How do you hold on to a protein surface that offers three different chemistries side by side? The target is SecB from Alistipes, a bacterial chaperone that keeps proteins unfolded for export. The chosen site has a strand edge whose backbone wants hydrogen-bond partners, a greasy loop, and a helix carrying charges of both signs. A binder has to satisfy all three at once. The structures and binding outcomes described here are all computed, not measured, so experiments might disagree.

Target sequence: MTNEIAKFRFAGFSIRKSAIEIKNHNAIAPNMSLNLDLAGEHIVNECRYNLYMKVGVQDKSKSVKANIEVIGYYEFDNDCKEQELSDYFYINAPAILFPYVRAYLATLSTLSGLSNPIMIPTMNLTKFAEQLKENTTAR

Starting binder, 66 residues: VKLIALFRGGEVYAYPADDDEEEEEVRKKFEKIEEEYPDDYIWVISINTKRDFTREEALEFYKDFI

The predicted pose of the binder on its target:
């Protein structure tokens, strides 16, 4: 059996901030506000990429507010071409990390006793590629 | 600076907001929609950008977003 290691690899994630404030567990309005910010860090001499994802959510009635900040860690081969890295960093990395953030928020809200979990919608994160590239630094 | 959109079912309303005053104006427009449909599931999504957007560009950004 031939084993093949992907050229771009998810190496885990960490939660930098996990905050939830609940005023009324049972008065959550159906309308929700979401703020999403993405930024990146290319660590050139180590062939690593870090994706920073910040998510803020609040319901209309201001009964609940949550703020999550996550770092996704990625590794890649030292022979990757510039276009491959661009796709890895700005297309693949967000798509890999986002499901964890979505699941984390749903779990956090459920375990905090809300009558309905906070389920942010699935989103086409490829729309962020240009902005993420502009928000990515190299060091 | 901010791209703000309201999603209700298959309907999308999107606007850019260059400062806090414009953002407040957009959110007031969205409040009227929320008052018209108080029991509907509505998402208001905002993102920060480094460049200016026209309203047409904001709508295109959020097209097929969800």

The binder lays its own strand, residues 42 to 49, along target residues M32 to D37. Binder W43 reaches the target's greasy loop around M119 to P121, F65 covers M123, K127 and F128, and E34 on a helix pairs with K60. Each variant below is made from the best design so far, which at first is this one.

Would the binder bind better or worse after the changes D39P, in a loop, and N48S, on the interface strand?

Worse, and by a large margin, according to the prediction. D39 has no steady target contact before or after. N48 hydrogen-bonds to the target's D37, whereas S48 pairs only through its backbone, with L36. Losing that side-chain partner for D37 may matter, but the new proline could be to blame as well. The starting design stays the best so far.

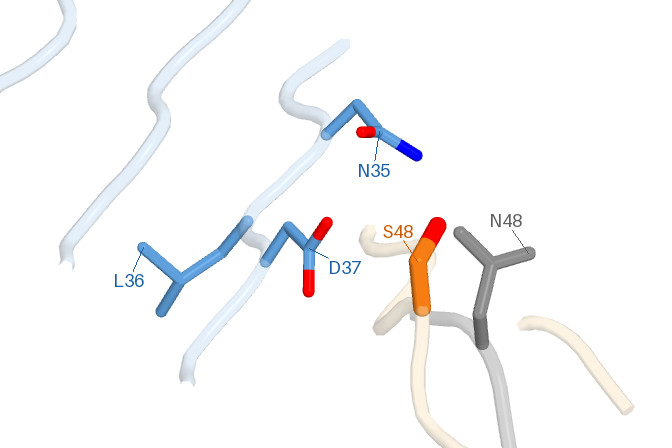
N48S beside target residues N35, L36 and D37, with the old side chain gray, the new one orange and the target blue. The close-ups each come from a single predicted structure, whose polar contacts are dashed; some don't hold up in repeat predictions, and the text doesn't count them.

Does the V44A, F65I variant lose affinity for the target? One change is mid-strand, the other in the loop near the binder's end.

Yes, affinity is predicted to drop. Yet A44 keeps its backbone pairing with the target's M32 and L34, and I65 still covers M123, K127 and F128. The contacts therefore don't explain the result; the smaller greasy side chain at 44 is one possible reason. The best design so far is unchanged.

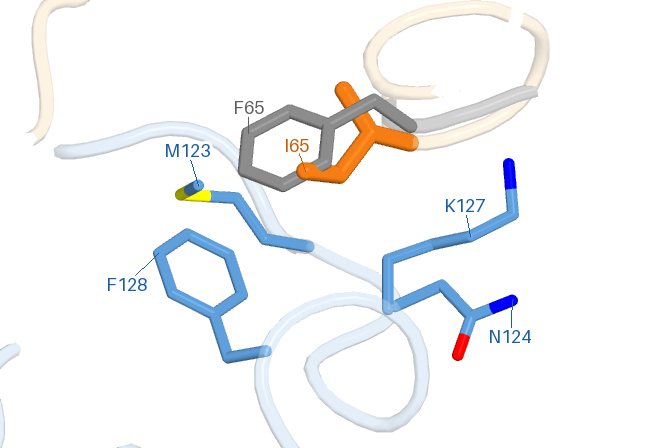
F65I beside target residues M123, N124, K127 and F128.

Can you tell me whether E34S, S46Y and N48D together improve or worsen binding to the target?

Neither; the variant is predicted to be neutral. That is surprising, because S34 gives up the salt bridge to the target's K60, and D48 puts a negative charge near D37, which is also negative. Y46 loses some hydrogen bonds but lies against N35, and this added contact perhaps compensates. The changes are not carried forward.

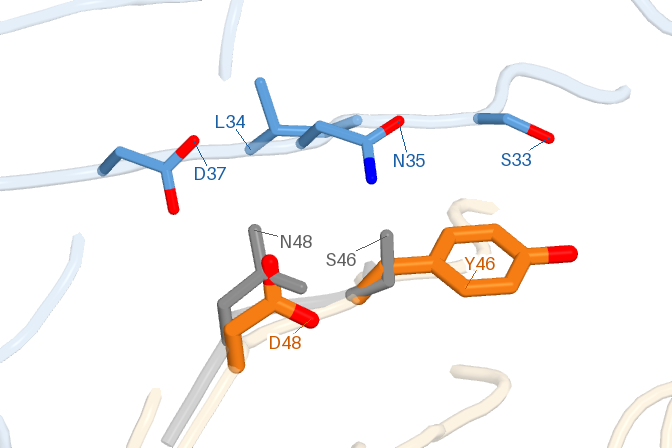
S46Y and N48D beside target residues S33, L34, N35 and D37.

Would Y41H and K50R, both in loops, leave the binder binding the target any differently from the best design so far?

No, essentially no differently, by prediction. Y41 rests on the target's P30, while H41 hydrogen-bonds to P30's backbone. R50 keeps K50's side-chain bond to the backbone of E134 and swaps the one to N135 for packing against E134. Position 50 stays positive beside an acidic residue, which probably helps it tolerate the change. The earlier design is kept.

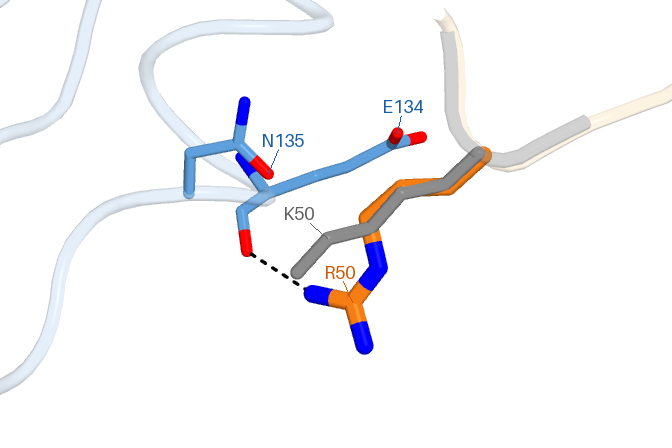
K50R beside target residues E134 and N135.

I'm sorry to bother you, but could you say whether E31R, P38A and I66T make a favourable set of changes for binding the target?

No, unfavourable, the model predicts. E31 only grazes the target's K60, and R31 has no steady contact. A38 brushes P30 just as P38 does. I66 sits against P121, but T66 merely skims T122. Trading a greasy side chain for a more polar one there is a plausible cost, though the three changes can't be separated. None is kept.

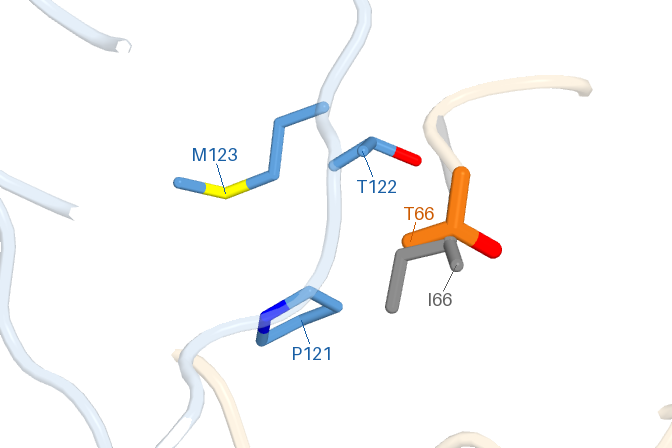
I66T beside target residues P121, T122 and M123.

Would the binder bind better or worse after R8K, far from the interface, and S46N, on the strand?

Neither; predicted binding is similar to that of the best design so far. R8 touches nothing on the target, and nor does K8. N46 keeps the backbone pairing with the target's L34 and L36. Its side chain gives up the bond to N35 but gains bonds to S33 and L34's backbone, so one polar group seems to replace another at little cost. The design stays as it was.

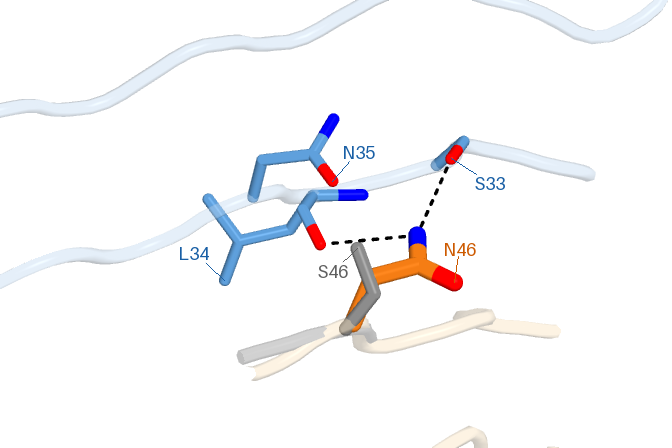
S46N beside target residues S33, L34 and N35.

Does the E31Y, I42T variant lose affinity for the target? The first change is on the helix, the second at the start of the strand.

No, it is predicted to gain affinity, and it becomes the best design so far. Y31 lies against the target's K60, which E31 only grazed. T42 keeps the backbone pairing with M32, adds one with P30, and hydrogen-bonds to N31, where I42 could only pack. A polar side chain probably suits polar N31 better, but the two changes arrive together and share the credit.

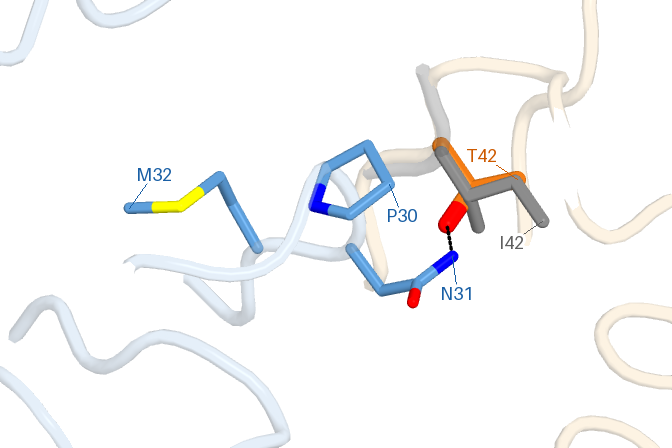
I42T beside target residues P30, N31 and M32.

Can you tell me whether P38F and N48D improve or worsen binding to the target?

They worsen it, by prediction. F38 loses even the light touch P38 had on the target's P30. D48 loses the side-chain bond to D37, and its backbone bonds to Q131 instead. An acid is a poor partner for acidic D37, which may be the reason, although N48D also appeared in a variant that came out neutral. The best design so far still has N48.

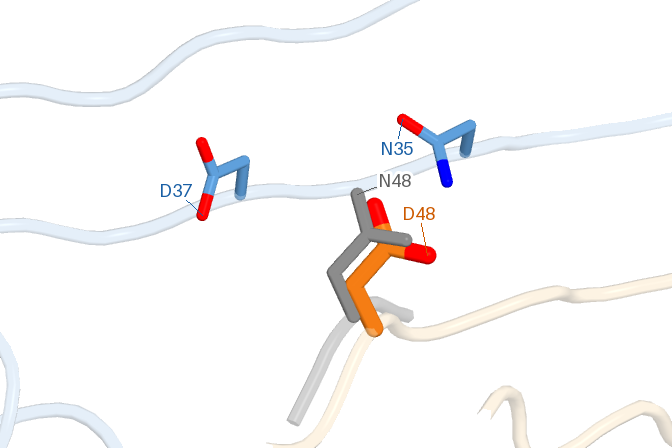
N48D beside target residues N35 and D37.

Would R27D and E60I, one on each helix, leave the binder binding the target any differently from the best design so far?

Yes, much more weakly, according to the model, which no longer places the binder reliably. Before the changes, R27 only brushes the target's S33, and E60 bonds to K127 through its backbone. Those modest contacts don't explain so large a loss. Both changes are dropped.

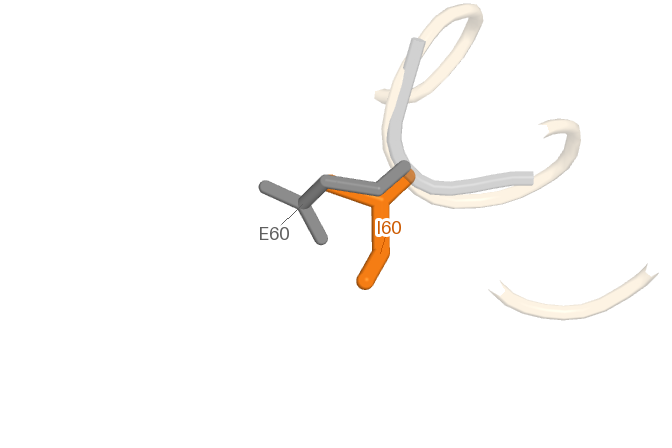
E60I, with no target residue close enough to be drawn.

I'm sorry to bother you, but could you say whether V44Y, T49H and F65K are favourable changes for binding the target?

No, unfavourable, by prediction. Y44 and H49 keep the contacts of the residues they replace. K65 does not: it loses F65's packing on the target's M123, K127 and F128 and the backbone pairing with N124. A positive charge near K127, in place of a greasy ring, is a likely problem. S46 also loses its bonds to N35 and L36. The best design so far stands.

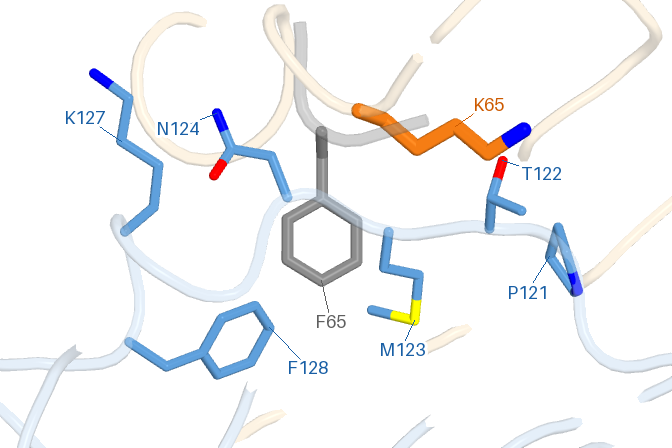
F65K beside target residues P121, T122, M123, N124, K127 and F128.

Would the binder bind better or worse after S46T and I47T, neighbours on the strand?

Better, the model predicts, and this variant becomes the best design so far. T46 keeps the backbone pairing with the target's L34 and L36, and its side chain bonds to N35 and to L34's backbone. T47 still rests on F128, as I47 did, but also hydrogen-bonds to D37 and to L36's backbone. Isoleucine's side chain cannot form such bonds, a probable advantage for threonine. N48 gains contact with D37 too.

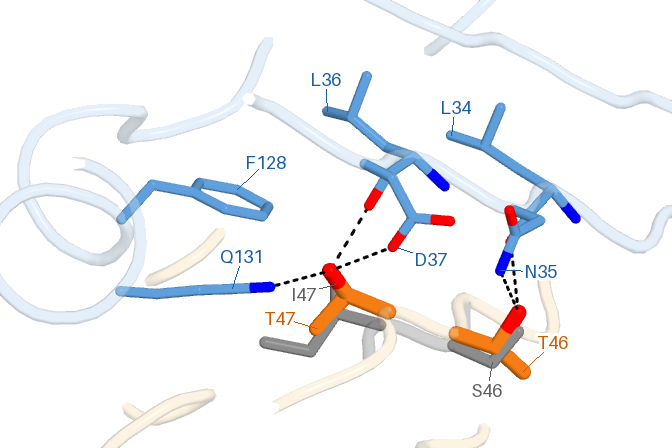
S46T and I47T beside target residues L34, N35, L36, D37, F128 and Q131.

Does the R27Q, K50P variant lose affinity for the target?

Yes, a great deal is predicted to be lost. R27 only grazes the target's S33, and Q27 has no steady contact. K50 bonds to N135 and to E134's backbone; P50 merely packs against Q131 and E134. Proline's side chain has no charge and cannot hydrogen-bond, which may explain much of the loss. T47's bond to D37 disappears as well. Neither change is kept.

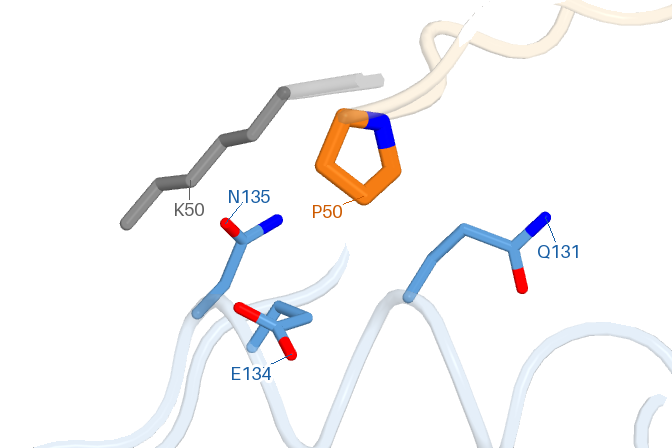
K50P beside target residues Q131, E134 and N135.

Can you tell me whether Y31H, N48D and F65T improve or worsen binding to the target?

They worsen it, according to the prediction. H31 still packs on the target's K60 and adds a hydrogen bond. D48 loses its side-chain bond to D37 and sets two negative charges close together. T65 keeps M123 and the backbone pairing with N124 but no longer covers K127 or F128, perhaps because it is too small. Which change costs most is unclear, and the best design so far remains.

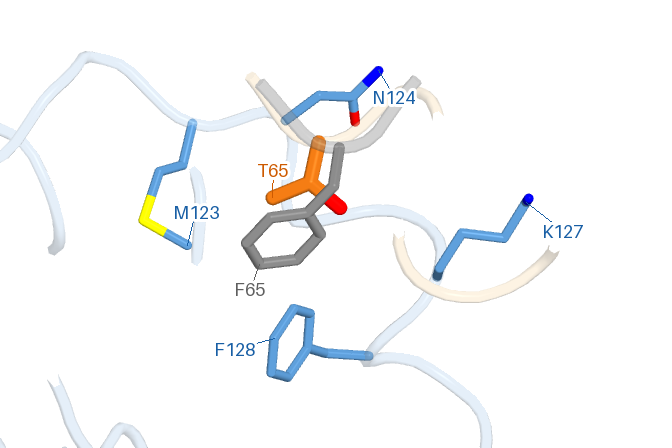
F65T beside target residues M123, N124, K127 and F128.

Would E34T, W43Y and F65Y leave the binder binding the target any differently from the best design so far?

Yes, far more weakly, by prediction, with no dependable placement of the binder on the target. Before the changes, W43 is buried among M32, S33, L34, V57, M119, I120 and P121, E34 pairs with K60, and F65 covers M123, K127 and F128. Tyrosine is smaller and more polar than tryptophan, so W43Y is a natural suspect, but nothing isolates it. All three changes are set aside.

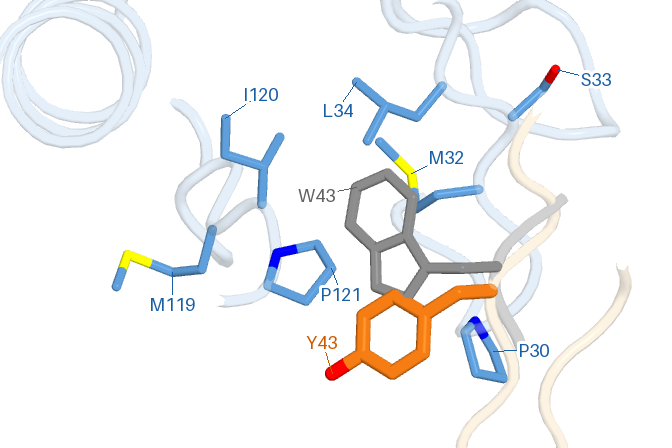
W43Y beside target residues P30, M32, S33, L34, M119, I120 and P121.

I'm sorry to bother you, but could you say whether E34K and F61D, one on each helix, are favourable changes for binding the target?

No, strongly unfavourable, the model predicts, and again it can't settle on how the binder sits. E34 forms a salt bridge with the target's K60, and F61 rests on K127 and F128. Lysine at 34 would set positive against positive, a likely source of trouble, though losing the greasy ring at 61 may count as well. The best design so far keeps E34 and F61.

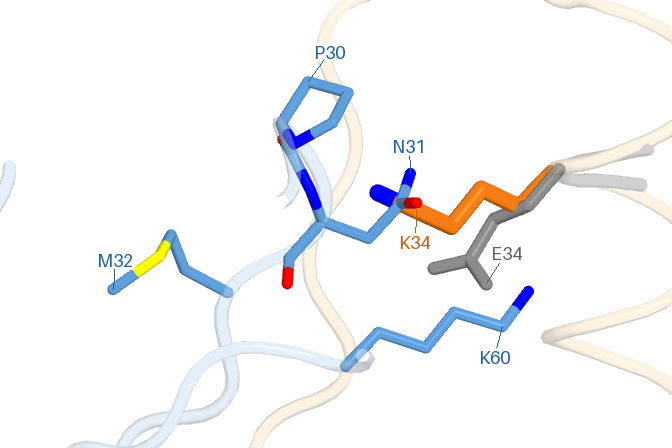
E34K, with the variant laid onto the earlier design's pose, beside target residues P30, N31, M32 and K60.

Would the binder bind better or worse after R27Y, T46S and K63R?

Neither; predicted binding should be similar. Y27 loses R27's faint touch on the target's S33, and R63 keeps K63's backbone bond to K127. S46 still bonds to N35 and pairs with L34 and L36, losing only the side-chain bond to L34's backbone. Serine and threonine both carry a small hydroxyl, which probably makes them interchangeable here. T46 stays.

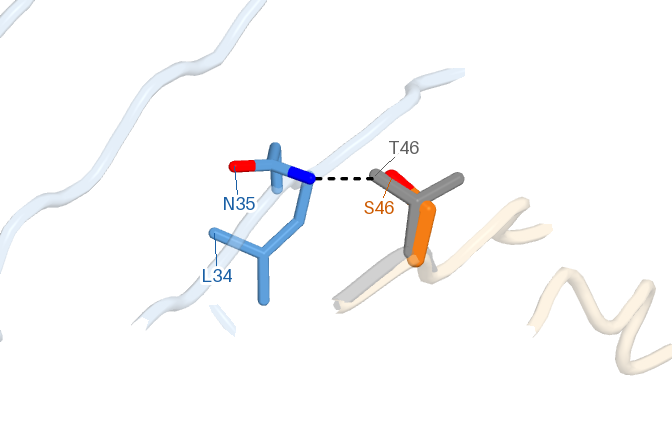
T46S beside target residues L34 and N35.

Does the E34Q, V44I, F65L variant lose affinity for the target?

No, it is predicted to gain affinity, and it replaces the best design so far. Q34 still packs on the target's N31 and trades the salt bridge with K60 for a hydrogen bond. I44 keeps all of V44's contacts. L65 holds M123, K127 and the pairing with N124 but lets go of F128. These contacts don't show a clear net gain; the extra greasy bulk at 44 is one possible reason.

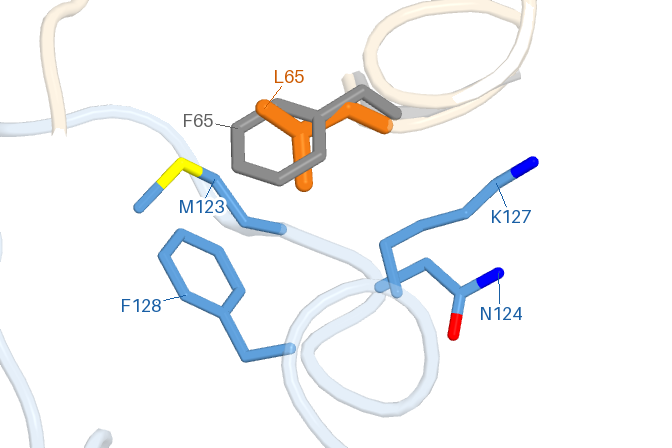
F65L beside target residues M123, N124, K127 and F128.

This last variant is the overall best, and it is predicted to bind far better than the starting design.

Final binder: VKLIALFRGGEVYAYPADDDEEEEEVRKKFYKIQEEYPDDYTWIITTNTKRDFTREEALEFYKDLI

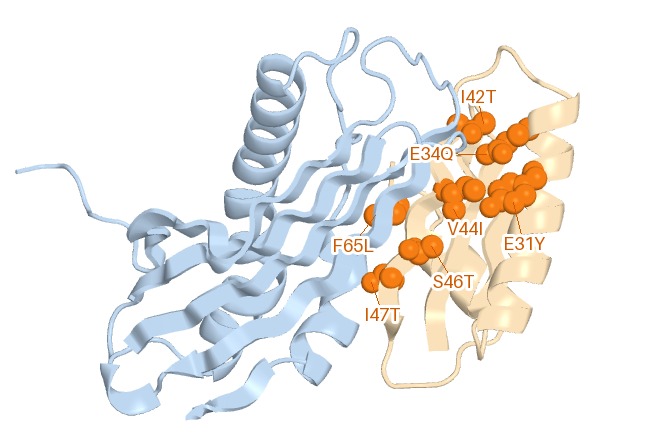
The whole final complex, with the target pale blue, the binder pale orange, and the side chains that differ from the start shown as orange spheres.

So what does this target want from a binder? The predictions favor a strand paired along M32 to D37, with side chains matched to what each one meets. At 42 and 47, threonine can bond to N31 and D37, and both threonines arrive in improved variants. Position 46 is forgiving: serine, threonine, asparagine and even tyrosine appear without a predicted loss. At 48, asparagine suits D37; aspartate is neutral in one variant and worse in two, and serine appears in a much weaker one. Keep tryptophan at 43 for the greasy loop and a branched greasy residue at 44. Position 65 favors leucine or phenylalanine, while lysine and threonine lose contacts there. Near K60, glutamine or glutamate at 34 and tyrosine at 31 look suitable, and lysine at 34 looks risky. Near the helix, keep lysine or arginine at 50 rather than proline, and phenylalanine at 61 rather than aspartate. Most of these changes were made in company, so treat each lesson as a lead, not a proof.